Nanobody substitutions against a YCII-related protein

The target, a YCII-related domain-containing protein from Spirosomataceae (possibly a single domain of it): MTQYAIIANDATDENALERRTAARTEHLENIKKLKASDNFIKAAAMLNDNGDMCGSIMLMQFEDRAAFDQYLASEAYVTQNVWGEIKVQEVKVAPI

The starting nanobody: EVQLLESGGGLVQPGGSLRLSCAASGRIFSTFTMAWFRQAPGKERELVSEINRDGIINYADSVKGRFTISRDNSKNTLYLQMNSLKPEDTAVYYCNAELKLVNSSIDYWGQGTLVTVSS

Predicted structure:
Amino acid sequence: MTQYAIIANDATDENALERRTAARTEHLENIKKLKASDNFIKAAAMLNDNGDMCGSIMLMQFEDRAAFDQYLASEAYVTQNVWGEIKVQEVKVAPI
Amino acid sequence: EVQLLESGGGLVQPGGSLRLSCAASGRIFSTFTMAWFRQAPGKERELVSEINRDGIINYADSVKGRFTISRDNSKNTLYLQMNSLKPEDTAVYYCNAELKLVNSSIDYWGQGTLVTVSS
Repeated sequence: MTQYAIIANDATDENALERRTAARTEHLENIKKLKASDNFIKAAAMLNDNGDMCGSIMLMQFEDRAAFDQYLASEAYVTQNVWGEIKVQEVKVAPI
Repeated sequence: EVQLLESGGGLVQPGGSLRLSCAASGRIFSTFTMAWFRQAPGKERELVSEINRDGIINYADSVKGRFTISRDNSKNTLYLQMNSLKPEDTAVYYCNAELKLVNSSIDYWGQGTLVTVSS
């Protein structure tokens, strides 16, 4: 499998955190399915100086980039406009 | 899965009008930049018009004032109203959905619908 990091900043409008909160249940349900299929490694919410969630860091793995892209297009934080800027980087996760 | 399906193409006389539709499956419509591209025989595919998730619209210079892009998020449908059609508008028209990433993108394409403008 090929490993990918997502570094995503939430959208910057005043309603972005409300949308994140509304999408979170679907996001976590989808992560449970991805974990069961061995596609999910780890995730963290990014925090701003006020301690509010403002983005996501995710470590994922898929057969290839096409499979990753298919996942990303269906990601709840994408489809519900939680994330603004999204960076995808191929990575090698240390086996610790 | 994301699928895009165009319809509304056909044969029309110069000066006539057509309305193209693109039905999108999946939950991409309010997030992706939706666009129409066209490809005439022997030419490269070119952007006709786009509308991003914030509602910002761009048109190619060759179609400004004649074509109108719109979307209906409740029907997951993108439209292109084409007025004052000219023979040079003859092409296969493609629906496109793009998710921009830092230094890359994810793109979905429809199969295309043929528009012929001819006497």

The target site spans helical residues, including Glu26, Arg65, Asp69, Leu72, Ala73, Val78 and Thr79, a strand from Gly84 to Val88, and loop residues such as Asn81 and Trp83. Numbering is sequential along each chain, not an antibody scheme. All structures and binding changes here are computed by a model, not measured. Substitutions are always in the nanobody, and each variant is made from and compared with the current lead, initially the starting design.

1. Problem: Ser104 in CDR3 only grazes target Arg65. What does Ser104→Gly do? Solution: It is predicted to be neutral, so the lead stays. Glycine makes no steady contact, while nearby contacts shift toward target Val88. The serine probably contributes little.

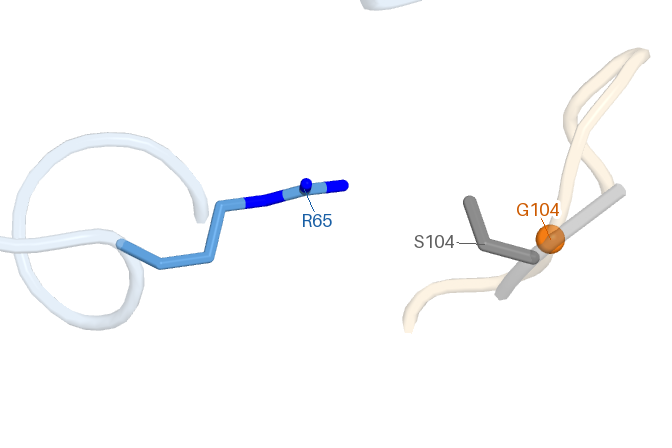
Ser104→Gly beside target Arg65, with the old side chain gray, the new one orange and target residues blue. Only one of the repeated predictions is pictured each time, with dashes for its possible hydrogen bonds; the text follows the consensus of the predictions, so the two can differ.

2. Problem: Ser30 in CDR1 hydrogen-bonds through its backbone to target Asn81. In CDR3, Ile106 packs against target Asp69 and Leu72, and Tyr108 against Ala73. How do Ser30→Leu, Ile106→Arg and Tyr108→Leu fare together? Solution: The variant ranks lower. Arg106 forms a salt bridge with target Asp69, but leaves Leu72 and approaches the like-charged Arg65. Both new leucines make only glancing contact. Repulsion and lost packing may outweigh the salt bridge.

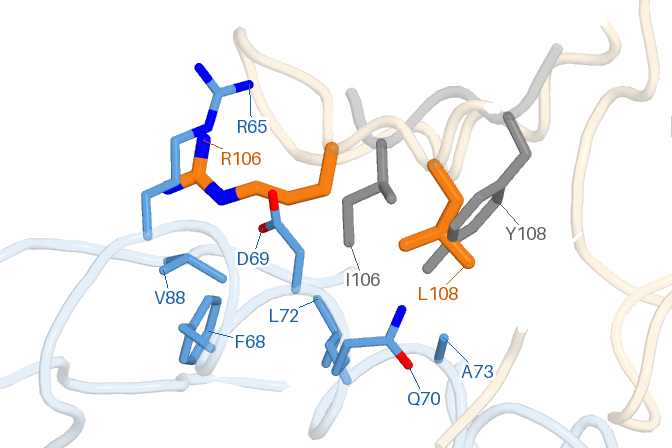
Ile106→Arg and Tyr108→Leu near target Arg65, Asp69, Leu72 and Ala73.

3. Problem: In CDR1, Arg27 forms a salt bridge with target Glu26 and rests on Thr79, while Thr31 hydrogen-bonds to target Asn81 and the Val78 backbone. Ser104 grazes target Arg65. What follows from Arg27→Asp, Thr31→Tyr and Ser104→Trp? Solution: This is a poorer predicted binder. Trp104 packs against target Tyr4, Arg65, Phe68 and Val88, but the pose shifts, Asp27 loses contact and Tyr31 merely rests on target Thr79. The new aromatic packing apparently cannot repay the lost polar contacts.

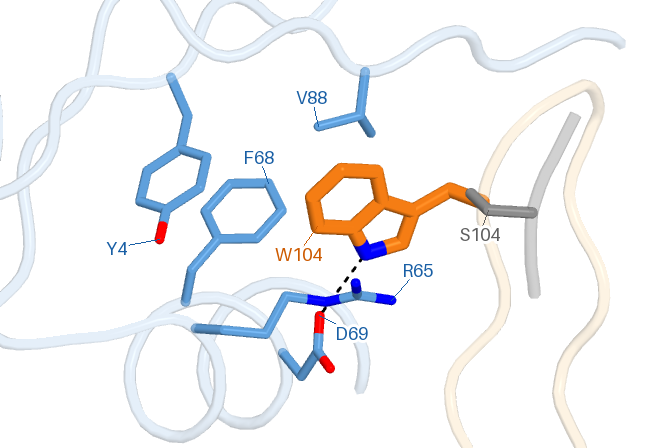
Ser104→Trp with target Tyr4, Arg65, Phe68, Asp69 and Val88.

4. Problem: Leu101 in CDR3 packs against target Leu72 and Ile86. How does Leu101→Gln rank? Solution: It ranks far worse, and the model finds no reliable binding arrangement. Glutamine is similar in size but polar, and burying its amide between hydrophobic side chains is probably costly.

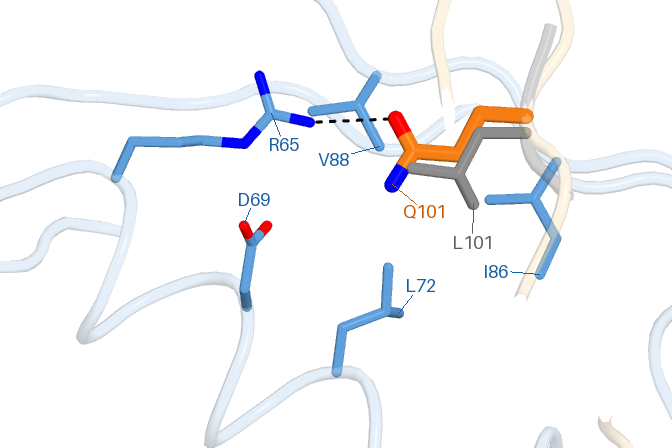
Leu101→Gln near target Leu72, Ile86 and Val88.

5. Problem: Thr31 packs on target Val78 and hydrogen-bonds to its backbone and to Asn81. What about Thr31→His alone? Solution: The substitution is predicted to be deleterious. Histidine keeps the packing and the bond to target Asn81 but loses the one to Val78. Its ring may be too bulky for this spot.

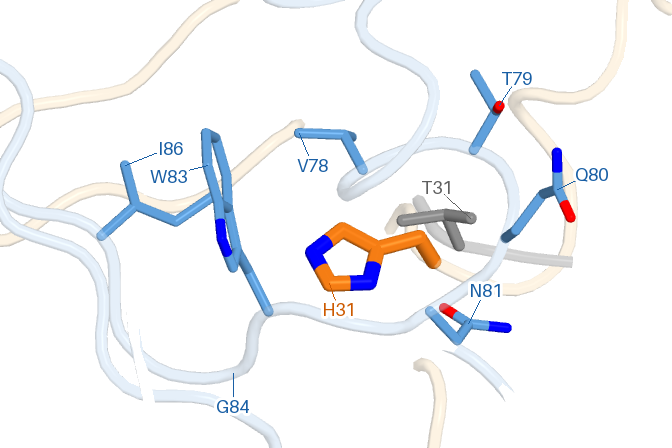
Thr31→His beside target Val78, Thr79 and Asn81.

6. Problem: Phe32 in CDR1 rests on target Ala73, and Leu101 on Leu72 and Ile86. What happens with Phe32→Gly and Leu101→Lys? Solution: The variant is far inferior by the score and cannot be placed with confidence. Removing a ring and putting a charge into a hydrophobic patch could each be responsible.

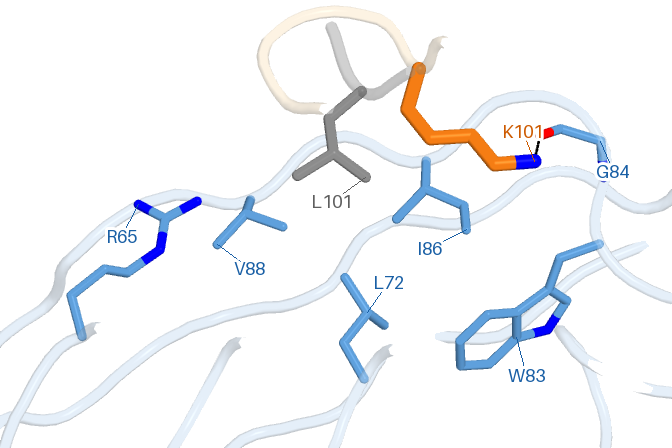
Leu101→Lys near target Arg65, Leu72, Ile86 and Val88.

7. Problem: Met34 in CDR1 has no steady contact with the target. Does Met34→Ala matter? Solution: It ranks about level, and the lead is unchanged. Alanine makes no contact either, and the small shifts elsewhere seem to balance out.

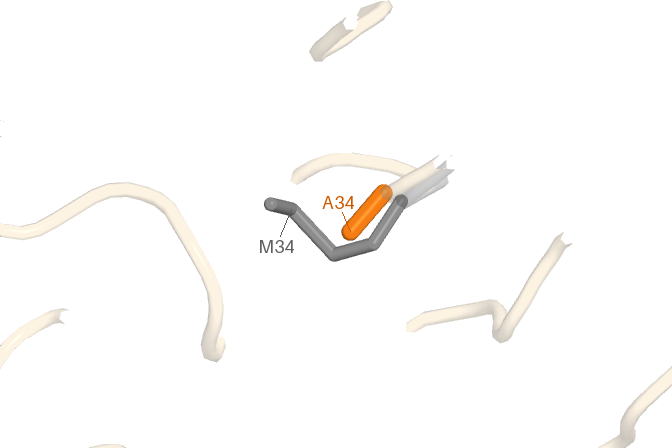
Met34→Ala, with no target residue close enough to draw.

8. Problem: Thr31 bonds to target Val78 and Asn81, Arg53 in CDR2 to target Asn81 and the Trp83 backbone, and Tyr108 rests on target Ala73. How do Thr31→Ser, Arg53→Val and Tyr108→Met compare? Solution: The variant ranks higher and becomes the current lead, carrying all three forward. Ser31 preserves threonine's contacts, Val53 has none that persist, and Met108 packs against target Asp69 and Gln70. Framework Val2 gains a backbone hydrogen bond to target Gln70. Flexible methionine may settle better along the helix, but no substitution can be credited alone.

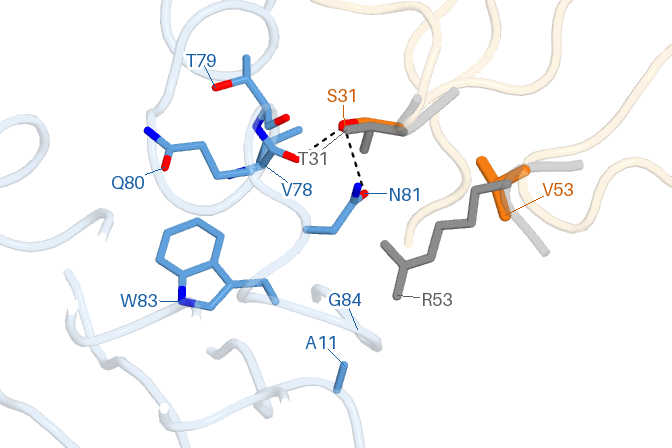
Thr31→Ser and Arg53→Val near target Val78, Asn81 and Trp83.

9. Problem: Ser31 bonds to target Val78 and Asn81, Phe32 rests on target Ala73, and Leu101 now packs on target Ile86 and Val88. What do Ser31→Ile, Phe32→Val and Leu101→Trp do? Solution: The variant ranks much lower, with no dependable pose. A lost hydroxyl, a lost ring and an oversized tryptophan are all plausible causes.

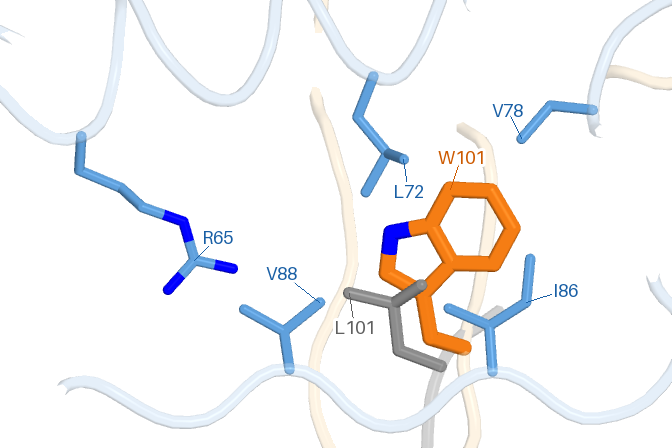
Leu101→Trp near target Leu72, Val78, Ile86 and Val88.

10. Problem: In CDR1, Arg27 now only brushes target Glu26 and Thr79, and Ile28 brushes Ala73. Val102 in CDR3 packs along target Glu85 to Lys87 and pairs backbones with Ile86. How do Arg27→Leu, Ile28→Leu and Val102→Thr fare? Solution: This is a much poorer predicted binder. Thr102 keeps the backbone pairing and adds a hydrogen bond, but packs only on target Lys87. Leu27 grazes target Ala73, Leu28 rests on Thr79, and Ser30 loses a bond to target Asn81. Thinner strand packing and a rearranged CDR1 may both contribute.

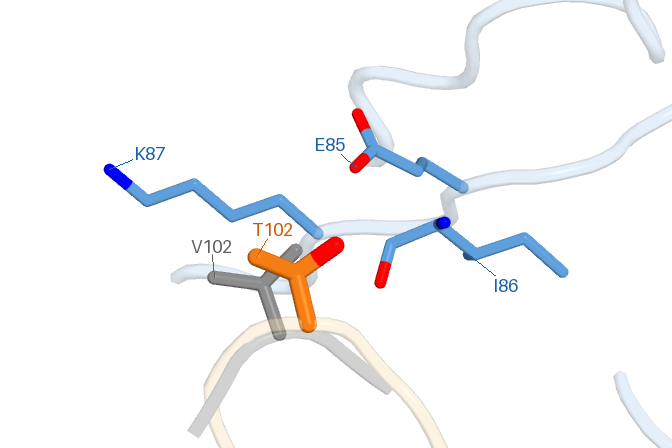
Val102→Thr against target Glu85, Ile86 and Lys87.

11. Problem: Arg27 brushes target Glu26 and Thr79, Ser31 bonds to target Val78 and Asn81, and Phe32 rests on target Ala73. What follows from Arg27→Pro, Ser31→Asp and Phe32→Leu? Solution: The set is predicted to be strongly deleterious, and the placement becomes uncertain. Proline may distort CDR1, and aspartate cannot donate a hydrogen bond as serine does, though their effects cannot be separated from the loss of the ring.

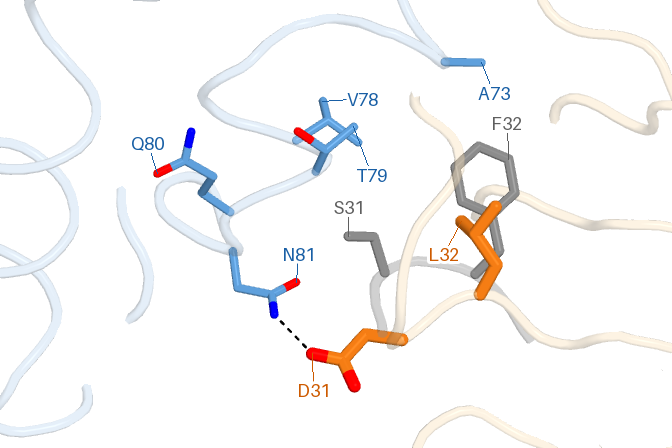
Ser31→Asp and Phe32→Leu near target Ala73, Val78 and Asn81.

12. Problem: Ser30 bonds to target Asn81. In CDR3, Leu99 packs on target Leu72 and Val78, and Ile106 on target Asp69 and Leu72. How do Ser30→Leu, Leu99→Ile and Ile106→Lys rank? Solution: They rank far worse, and no trustworthy complex emerges. Two of the changes alter side chains that cover target Leu72, which may disrupt the hydrophobic center of the interface.

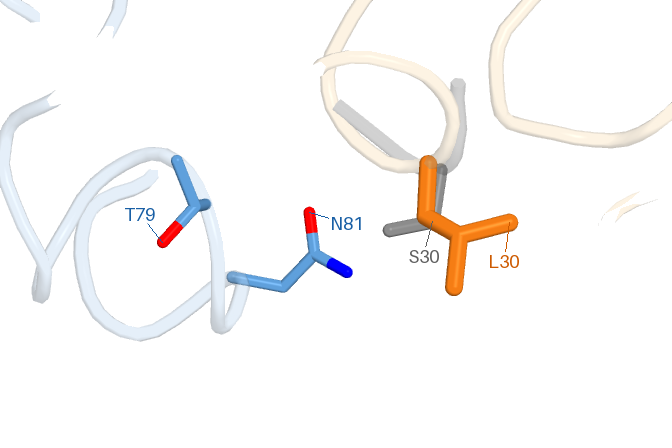
Ser30→Leu near target Thr79 and Asn81, with the variant laid onto the earlier design's pose.

13. Problem: Phe29 in CDR1 makes no steady target contact. What does Phe29→Val do? Solution: It is predicted to be beneficial and joins the current lead. Val29 makes no contact either, Ser31 trades target Val78 for packing on Thr79, and Ser30 keeps only its backbone bond to target Asn81. These contacts do not explain the gain, which may come from a change in loop shape.

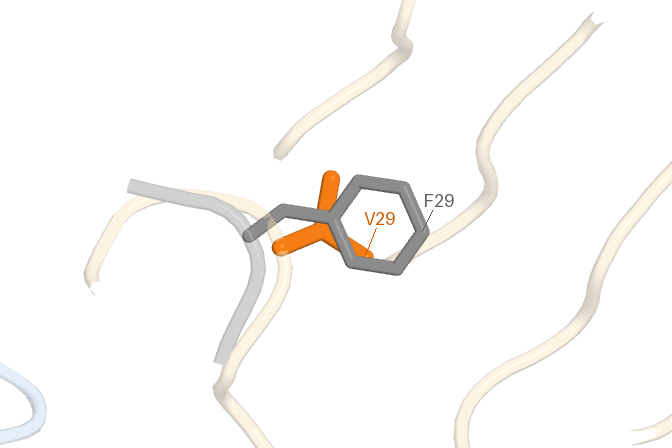
Phe29→Val, with no target residue near enough to show.

14. Problem: Ser30 bonds through its backbone to target Asn81, which Val53 only grazes. What about Ser30→Gly with Val53→Arg? Solution: The pair is superior by the score, and both enter the current lead. Gly30 keeps the backbone bond, which needs no side chain. The restored Arg53 packs on target Asn81 and bonds to the Trp83 backbone. Its reach plausibly helps, although glycine's flexibility may contribute too.

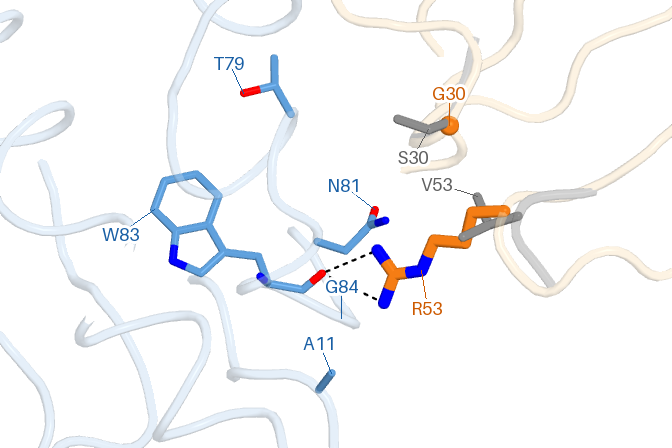
Val53→Arg and Ser30→Gly near target Thr79, Asn81 and Trp83.

15. Problem: Leu99 packs against target Leu72 and Val78. How does Leu99→Val compare? Solution: It ranks far lower. Valine makes no steady contact. Although still hydrophobic, it is one carbon shorter and branches closer to the backbone, so it probably cannot reach the patch.

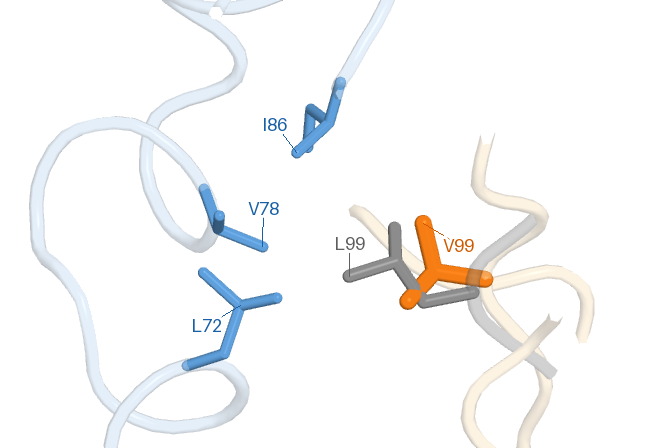
Leu99→Val with target Leu72, Val78 and Ile86.

16. Problem: Arg27 again pairs with target Glu26, Ser31 rests on target Thr79, and Leu99 on target Leu72 and Val78. What do Arg27→Ser, Ser31→Gly and Leu99→Phe do? Solution: The result is a far poorer predicted binder. The salt bridge disappears, Gly31 loses contact, and Phe99 swaps target Leu72 for Ile86. Gly30 also loses its bond to target Asn81, and Arg53 its bond to Trp83. The losses are probably cumulative, despite some new hydrogen bonds.

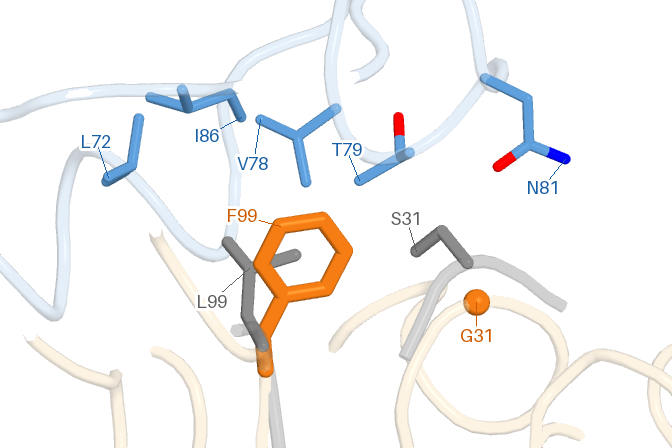
Leu99→Phe and Ser31→Gly near target Leu72, Val78, Thr79 and Ile86.

17. Problem: Leu99 covers target Leu72 and Val78, while Val102 packs on target Glu85 and Lys87 and pairs backbones with Ile86. How do Leu99→Phe and Val102→Ala fare? Solution: The variant is markedly inferior by the score. Ala102 keeps the same partners with less surface, and Phe99 again touches target Val78 and Ile86 but misses Leu72. A poorly fitting ring and thinner strand packing could each be at fault.

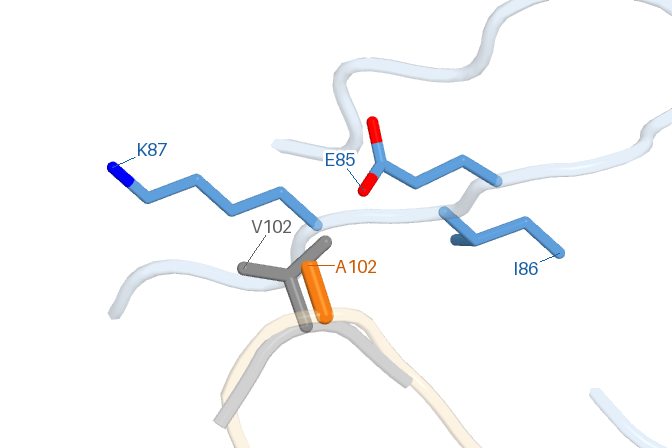
Val102→Ala against target Glu85, Ile86 and Lys87.

18. Problem: Gly30 bonds through its backbone to target Asn81, Ile106 packs on target Asp69 and Leu72, and Met108 now only brushes target Gln70 and Ala73. What follows from Gly30→Asn, Ile106→Asn and Met108→Asp? Solution: The variant ranks much worse. Asn30 keeps the backbone bond, Asn106 trades packing for a hydrogen bond to target Asp69, and Asp108 makes no steady contact. Val2 loses its bond to target Gln70. Polar groups probably replace the hydrophobic cover poorly, and target Asp69 may repel the new acid.

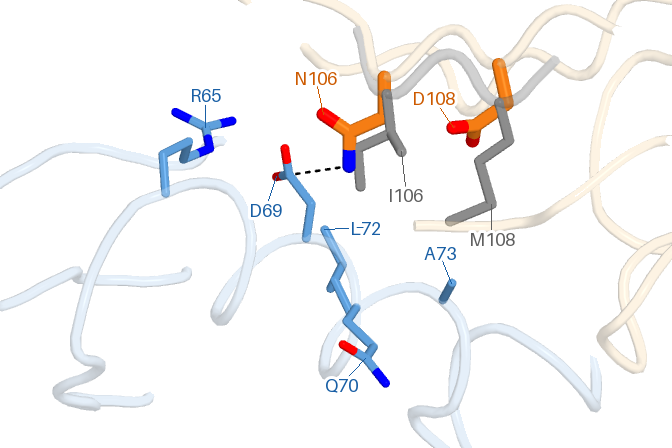
Ile106→Asn and Met108→Asp near target Asp69, Gln70, Leu72 and Ala73.

The best design overall is variant 14, which differs from the start by Phe29→Val, Ser30→Gly, Thr31→Ser and Tyr108→Met. It ranks far better than the start and has a confidently predicted interface.

Its sequence: EVQLLESGGGLVQPGGSLRLSCAASGRIVGSFTMAWFRQAPGKERELVSEINRDGIINYADSVKGRFTISRDNSKNTLYLQMNSLKPEDTAVYYCNAELKLVNSSIDMWGQGTLVTVSS

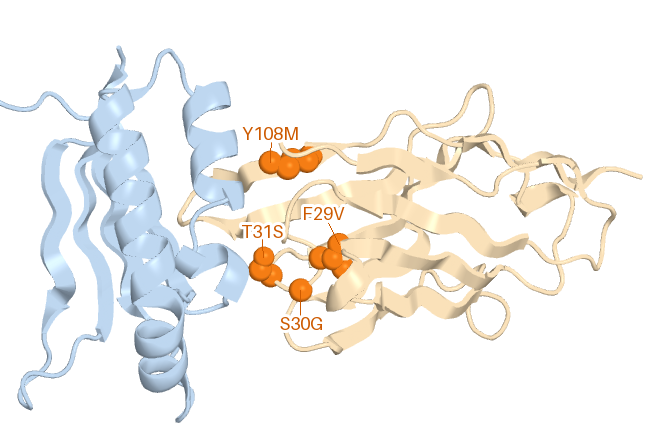
The final complex, with the target pale blue, the nanobody pale orange and side chains that differ from the start as orange spheres.

The predictions favor a hydrophobic CDR3 covering target Leu72, Val78 and Ile86. The clearest evidence is for leucine at nanobody positions 99 and 101, where a shorter or a polar side chain, respectively, is strongly disfavored on its own. Combined variants also support Ile106 against the helix, Val102 along the target strand, Phe32 on target Ala73 and Arg27 facing target Glu26.

Around target Thr79 and Asn81, the predictions favor small residues at nanobody positions 30 and 31, with Arg53 reaching the target's Trp83 backbone. Valine is preferred to phenylalanine at 29 despite making no steady contact. They argue against bulk at 31, resizing either central leucine, and trading hydrophobic packing at 101 or 106 for polar or charged groups, even when a new hydrogen bond or salt bridge forms.